# Nanobody variants against a ketosteroid isomerase-related protein from Lentzea

Target sequence: MTTPQANAHLARTMYRHFTENDVEGVVRLLAEDYELTDMATGESIRGHDGFRDWMRRSRAGLPDAVAEVMALHQDGDVVVAEVRNHGTHTGTLTMPDGTVYPATGRRLDVRGCEVLRFRAGRIVSCTVYYDALSMAHQLGI

Starting nanobody: QLQLVESGGGLVQAGGSMRLSCAASRLILFQAVGWHRQAPGKQRELVAKIVGRRIDYADSVKGRFTISRDNTKNTVYLQMNSLKVEDTAVYYCAAKQNADKSLYWGQGTQVTVSS

Backbone model:
């Protein structure tokens, strides 16, 4: 049995579903014990419901958000994605601590690196790295 | 776990100035961070709060105290000018880790204003 870039293809599909705001499309690719870790804030979300909540909060803040794949690097069960996240802060953005930032109309455009780990064709974890100072600056935070 | 460490307290004469620092163990630039104080025998009260670029002060300190944040040092400051004896208290820095939890508090720093 071979996996000749199957995980990289699944990663591209996940980012496309995210950009299309197809929450269930992403969830179908996630393991039941999925965990996302935001290395800038220390936030960790778990499971399918955790992901649905995280995506809802994110999309509410930036309804036009795009996760543009700049590069994918696969090594077996690990895919490293270089991602450009961009959109406009036209909705209410809620932080992990419950802090609310009303819409500002400012643009967000940040590069990040996401490490995806796969098991049996499902994403079991995502570790997210990005320049939080640049993000804060752009949003006027 | 988020850890907050206050520093900069001490003894100061009325009319003097002092700056308090709150260093955080994790990035806090997106979070609401507040300075609170507790005088002997009194309830802890919010003094100043910073949320992004939004700032709120208690009426008793407006015009005298300034809260600020240095994002490159992950530190929130409270500049206290024109200090009064009634500003004597233990000052605490506080923030939440997530929406459904209580505030995390530092250990506090004593500010004593002498007449």
């Amino acid at each position: 049995m071979t996996t000749p870039q199957a995980n990289a293809h699944l990663a591209r599909t996940m980012y496309r579903h995210f950009t299309e705001n197809d929450v269930e499309g992403v969830v179908r690719l996630l393991a039941e014990d999925y965990e996302l870790t935001d290395m800038a804030t220390g936030e960790s979300i778990r499971g399918h419901d955790g992901f649905r909540d995280w995506m809802r909060r994110s999309r509410a803040g930036l309804p036009d958000a795009v996760a543009e794949v700049m590069a994918l690097h696969q090594d077996g069960d690990v895919v490293v994605a270089e991602v450009r996240n961009h959109g406009t802060h036209t909705g209410t953005l809620t932080m992990p601590d419950g802090t609310v930032y009303p819409a500002t109309g400012r643009r967000l455009d940040v590069r990040g690196c996401e490490v995806l780990r796969f098991r049996a064709g499902r994403i079991v974890s995502c570790t997210v790295y990005y320049d939080a100072l640049s993000m804060a600056h752009q949003l006027g935070i | 776990q988020l850890q907050l460490v206050e520093s900069g307290g001490g003894l100061v004469q009325a009319g003097g100035s002092m700056r308090l620092s709150c260093a955080a163990s994790r990035l806090i630039l997106f979070q609401a961070v507040g300075w609170h104080r507790q005088a002997p025998g009194k309830q802890r009260e919010l003094v100043a709060k910073i949320v992004g670029r939004r700032i709120d002060y208690a009426d008793s300190v407006k015009g005298r105290f300034t809260i600020s944040r240095d994002n490159t040092k992950n530190t929130v400051y409270l500049q206290m000018n024109s200090l009064k004896v009634e500003d004597t208290a233990v000052y605490y820095c506080a923030a939440k880790q997530n929406a459904d939890k209580s505030l995390y508090w530092g250990q506090g720093t004593q500010v004593t204003v002498s007449s």

The site on this Lentzea protein combines a largely hydrophobic patch (A132, L133, M135, A136, G140, I141), a strand-and-turn segment from M95 to Y101, and an edge around A40 and G42. The nanobody's CDR1 spans all three, CDR2 lies against target T99 to Y101 and G140, and CDR3 meets the turn at target P96 and D97. Numbering is sequential along each chain rather than by an antibody scheme.

Every structure and outcome described here is computed, not measured. Each mutant is compared with the parent sequence, meaning the best design up to that point.

## 1. F30I and A99L

F30I with A99L ranks far worse than the parent sequence. In the parent, binder F30 sits among target M95, A132, M135, A136 and I141, while binder A99 shares a backbone hydrogen bond with target P96. The mutant cannot be placed reliably. Isoleucine may fill the hydrophobic patch less well than a ring, but the two mutations are not separated.

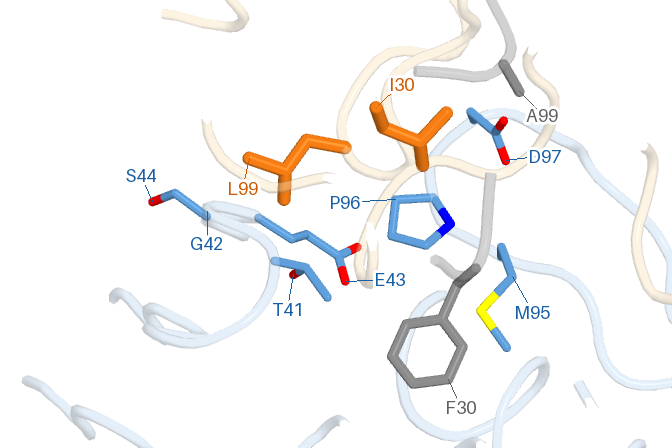
F30I and A99L laid onto the parent's pose near target T41 to S44 and M95 to D97, with old side chains gray, new ones orange and target residues blue. Throughout, dashed lines are the polar contacts of just the one model drawn; the description keeps to bonds found in a majority of the models.

## 2. R53E and A99P

The R53E, A99P mutant underperforms severely in silico. Binder R53 originally lies against target G140 and hydrogen-bonds to its backbone, whereas the mutant has no dependable binding mode. Glutamate cannot replace arginine as a hydrogen-bond donor, which may contribute.

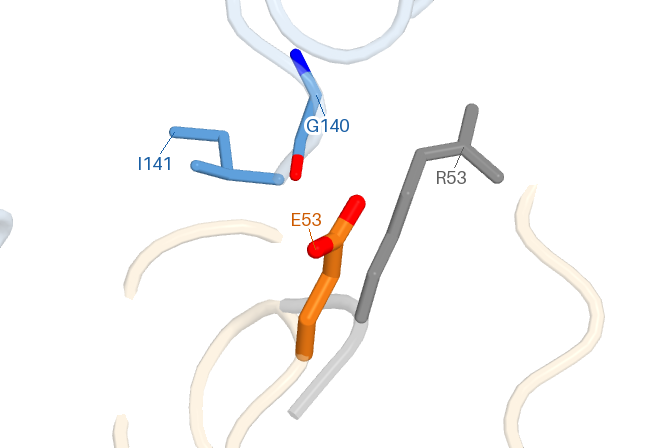
R53E beside target G140 and I141.

## 3. L29I and Q97K

Together, L29I and Q97K rank better and are carried forward. Binder I29 keeps leucine's contact with target A136 but leaves L133, and binder K97, like the glutamine, only grazes target D97. Elsewhere, binder R26 gains packing and a hydrogen bond at target T41, and binder K96 meets target D97, while binder Q31, A32 and A99 lose interactions with the turn. This mixed exchange does not clearly explain the gain.

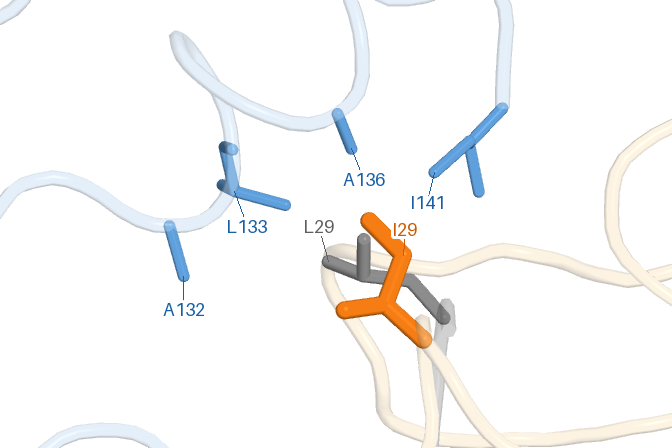
L29I with target A132, L133, A136 and I141.

## 4. A99P

A99P alone performs about the same in silico, and the parent sequence stands. The binder's alanine now has a backbone hydrogen bond with target D97. Proline, which has no amide hydrogen, instead rests against target D97 and G98, apparently an even trade. This points toward R53E as the problem in mutant 2, although the background differs.

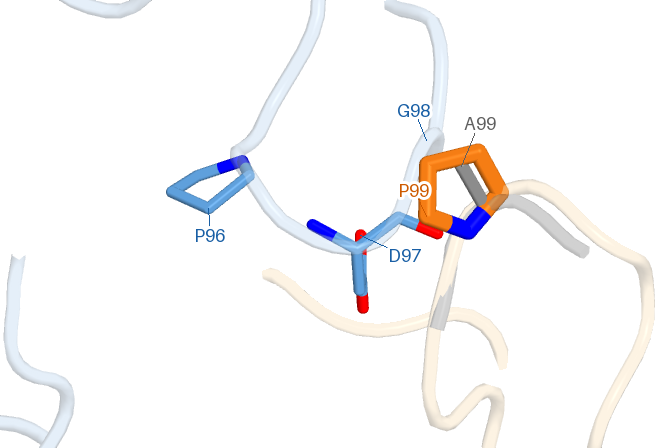
A99P next to target P96, D97 and G98.

## 5. K96L and A99L

With K96L and A99L, the nanobody is expected to be a stronger binder and becomes the parent sequence. Binder L96 covers target D97, G98 and T99, where lysine meets only D97. Binder L99 exchanges the backbone hydrogen bond for contact with target R57 and G98. Binder I29, Q31 and A32 also gain packing against target L133, D97 and T99, respectively. Broader nonpolar coverage of the turn probably helps, though neither leucine can be credited alone.

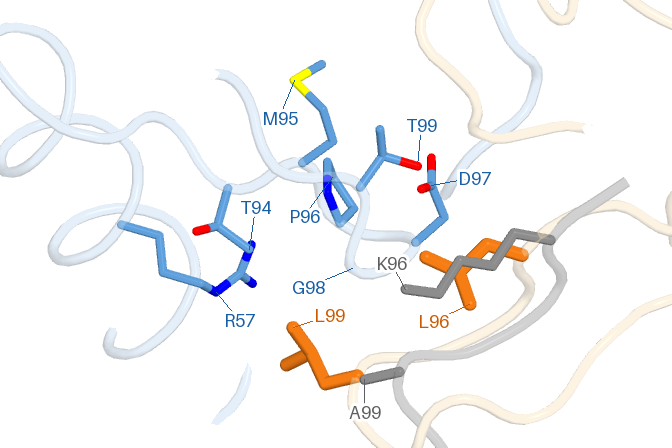
K96L and A99L with target R57 and T94 to T99.

## 6. Q31N and L96H

Combining Q31N with L96H gives a far worse ranking. Binder N31 hydrogen-bonds to target D97 in place of glutamine's packing, and binder L99 picks up target P96. However, binder H96 loses target G98 and T99, and binder N98 loses its backbone hydrogen bond with target D97. The new contacts seem not to repay this looser hold on the turn.

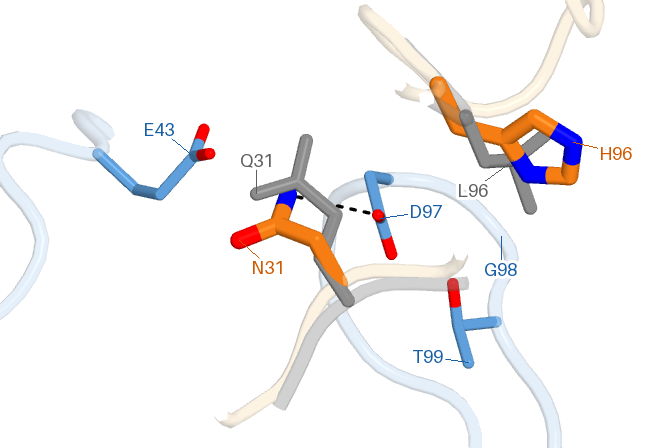
Q31N and L96H near target E43, D97, G98 and T99.

## 7. F30V and L96I

The F30V, L96I mutant is expected to be a much weaker binder. No reliable complex emerges to compare with the parent, where binder F30 fills the hydrophobic patch and L96 covers the turn. Both replacements remain hydrophobic, suggesting that size or shape matters at one or both positions.

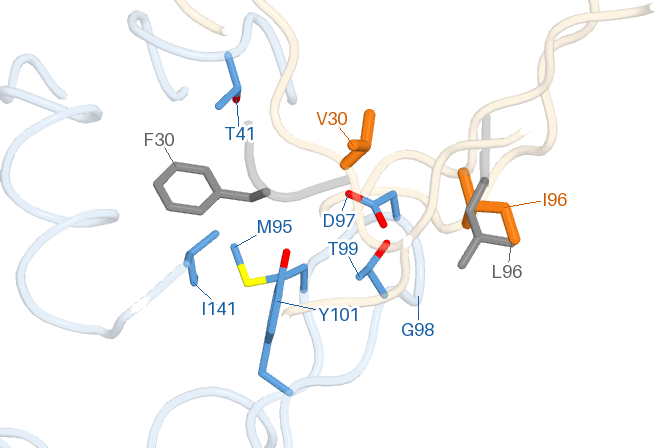
F30V and L96I laid onto the parent's pose, with target T41, M95, D97 to T99, Y101 and I141.

## 8. R53N and R54Y

R53N plus R54Y underperforms by a wide margin in silico. Binder N53 preserves the hydrogen bond to the target G140 backbone but not arginine's packing against G140 and I141. Binder R54 hydrogen-bonds to the target V100 backbone and lies against P102, whereas tyrosine finds no steady partner. Arginine's long reach may be what allows bonding and packing together.

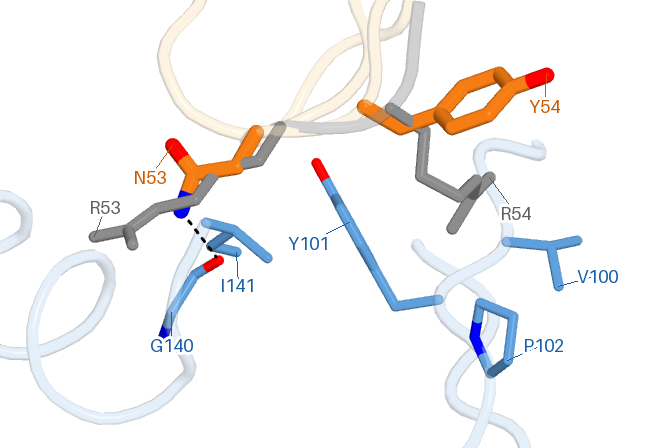
R53N and R54Y with target V100 to P102, G140 and I141.

## 9. G52R and R54K

Introducing G52R and R54K ranks far worse, and the mutant's placement is uncertain. Binder G52 only brushes target Y101 and I141, but there may be no room for a large side chain. Lysine might also fail to reproduce the bond from binder R54 to target V100.

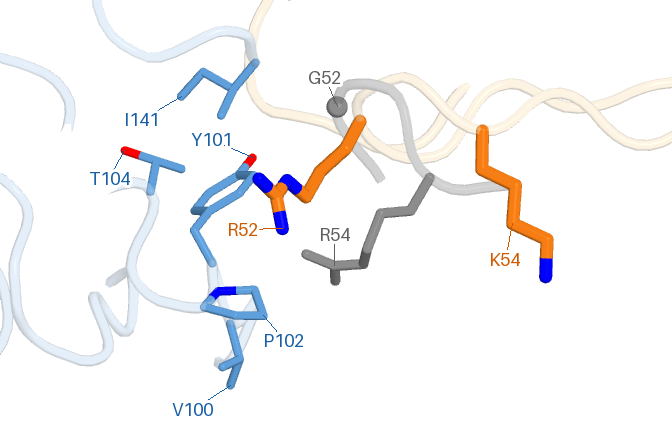
G52R and R54K near target V100 to P102, T104 and I141.

## 10. R26S

R26S is expected to make a much weaker binder. In the parent sequence, binder R26 lies along target T41 and G42, hydrogen-bonds to the T41 backbone and forms a salt bridge with target E43. The mutant yields no trustworthy pose, plausibly because short, neutral serine leaves this acidic edge without a positive partner.

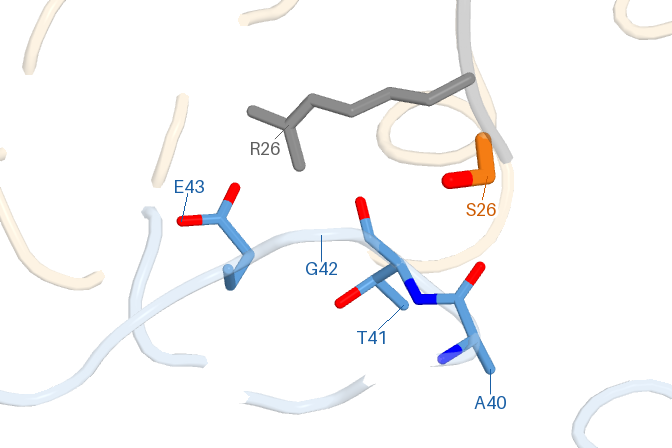
R26S laid onto the parent's pose beside target A40 to E43.

## 11. R53I

R53I ranks worse than the parent sequence. The binder's isoleucine only skims target G140 and I141 and cannot make arginine's hydrogen bond to the G140 backbone. These losses appear to outweigh any relief from removing a positive charge near target R106.

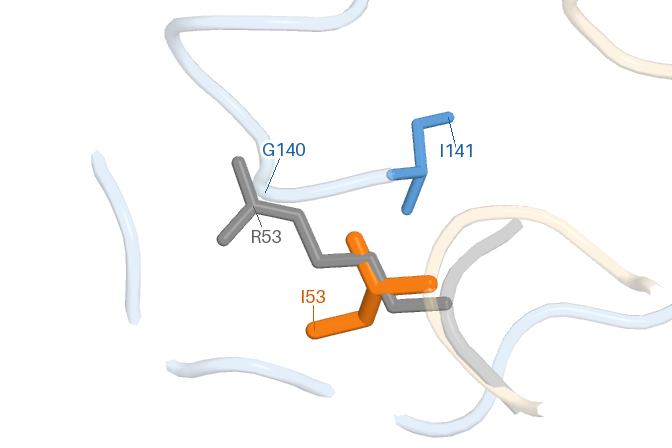
R53I beside target G140 and I141.

## 12. G52M

On its own, G52M underperforms heavily in silico, with no convincing complex. The glycine's faint contact with target Y101 and I141 does not account for this. Methionine may crowd those residues or disturb a CDR2 backbone shape that requires glycine, and either reading also fits G52R.

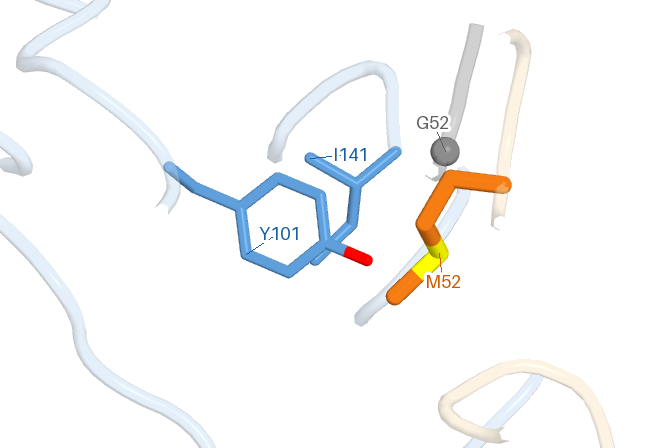
G52M with target Y101 and I141.

## 13. R26P and K97T

Pairing R26P with K97T ranks far worse and leaves the binding mode unresolved. Binder K97 hardly meets target D97, whereas R26 engages target T41 to E43. Given the result for R26S, losing the arginine is the likelier cause.

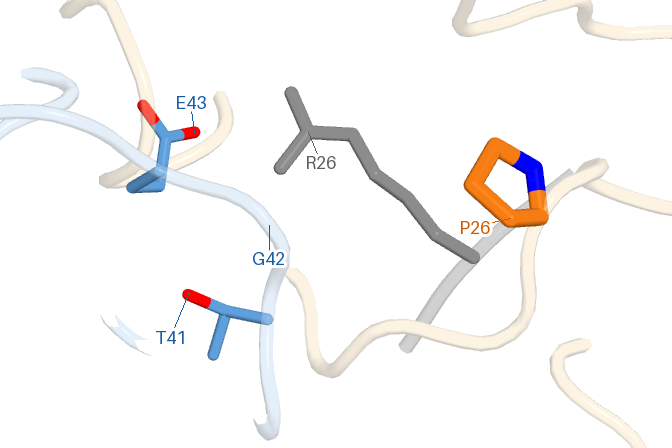
R26P laid onto the parent's pose near target T41, G42 and E43.

## 14. R54F and L96R

A nanobody carrying R54F and L96R is expected to bind much more weakly. Binder F54 still contacts target P102 but loses the V100 hydrogen bond. Binder R96 bonds to the target D97 backbone yet gives up G98 and T99. Binder A32 also shifts from target T99 to D97, and binder R53 stops packing against target G140. Either mutation could be responsible.

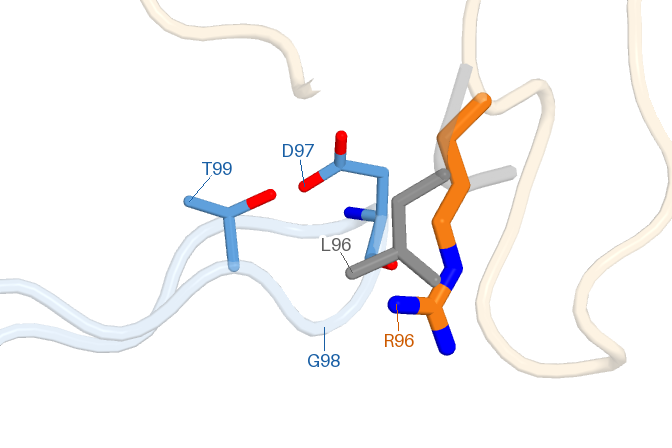
L96R with target D97, G98 and T99.

## 15. F30I and L96Y

F30I with L96Y falls far below the parent sequence in silico. The prediction is too uncertain to show what replaces binder F30's contacts in the patch or L96's on the turn. The result matches the other mutants lacking F30, although a bulky tyrosine could also interfere.

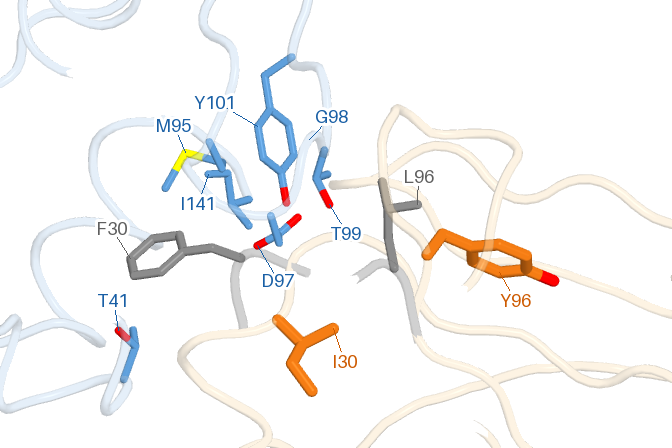
F30I and L96Y laid onto the parent's pose, with target T41, M95, D97 to T99, Y101 and I141.

## 16. Q31R

Q31R outperforms the parent sequence in silico and is kept. Binder R31 retains glutamine's packing against target D97 and adds a salt bridge with target E43. Binder R26 meanwhile releases target E43 and T41. The salt bridge thus changes hands, suggesting that position 31 is better placed to supply the charge.

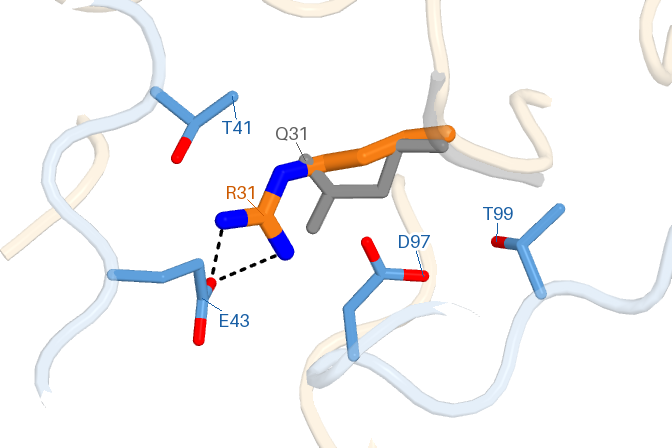
Q31R with target T41, E43, D97 and T99.

## The resulting design and the target's preferences

The best design carries L29I, Q31R, K96L, Q97K and A99L, and ranks far better than the start, with a confidently predicted interface.

Final sequence: QLQLVESGGGLVQAGGSMRLSCAASRLIIFRAVGWHRQAPGKQRELVAKIVGRRIDYADSVKGRFTISRDNTKNTVYLQMNSLKVEDTAVYYCAALKNLDKSLYWGQGTQVTVSS

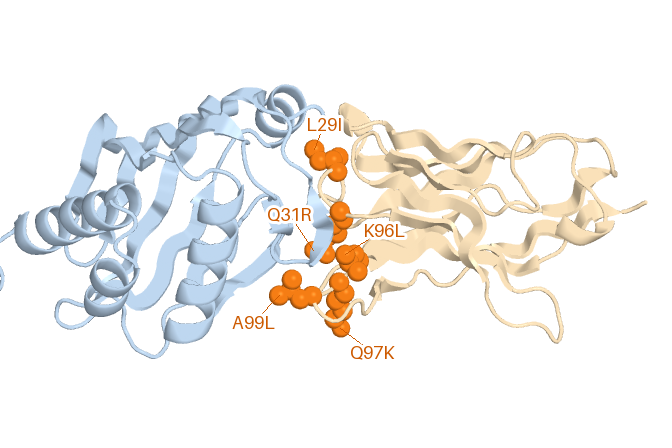
The whole final complex, with the target pale blue, the binder pale orange and side chains that differ from the start as orange spheres.

In the binder's CDR1, the predictions favor an aromatic F30 in the hydrophobic patch and an arginine within reach of target E43, preferably at position 31. In CDR2, they favor glycine at 52 and arginines at 53 and 54, which reach the backbone of target G140 and V100. In CDR3, they favor leucine at 96 across target D97 to T99, alongside the backbone hydrogen bond from binder N98. Binder position 99 appears more tolerant, accommodating alanine, proline or leucine.

The predictions disfavor adding bulk at binder position 52, replacing R53 with isoleucine, and removing R26 when nothing else pairs with target E43. They also argue against smaller branched residues at binder position 30, substitutes for R54, and histidine, arginine, tyrosine or isoleucine at 96, although that evidence comes only from double mutants.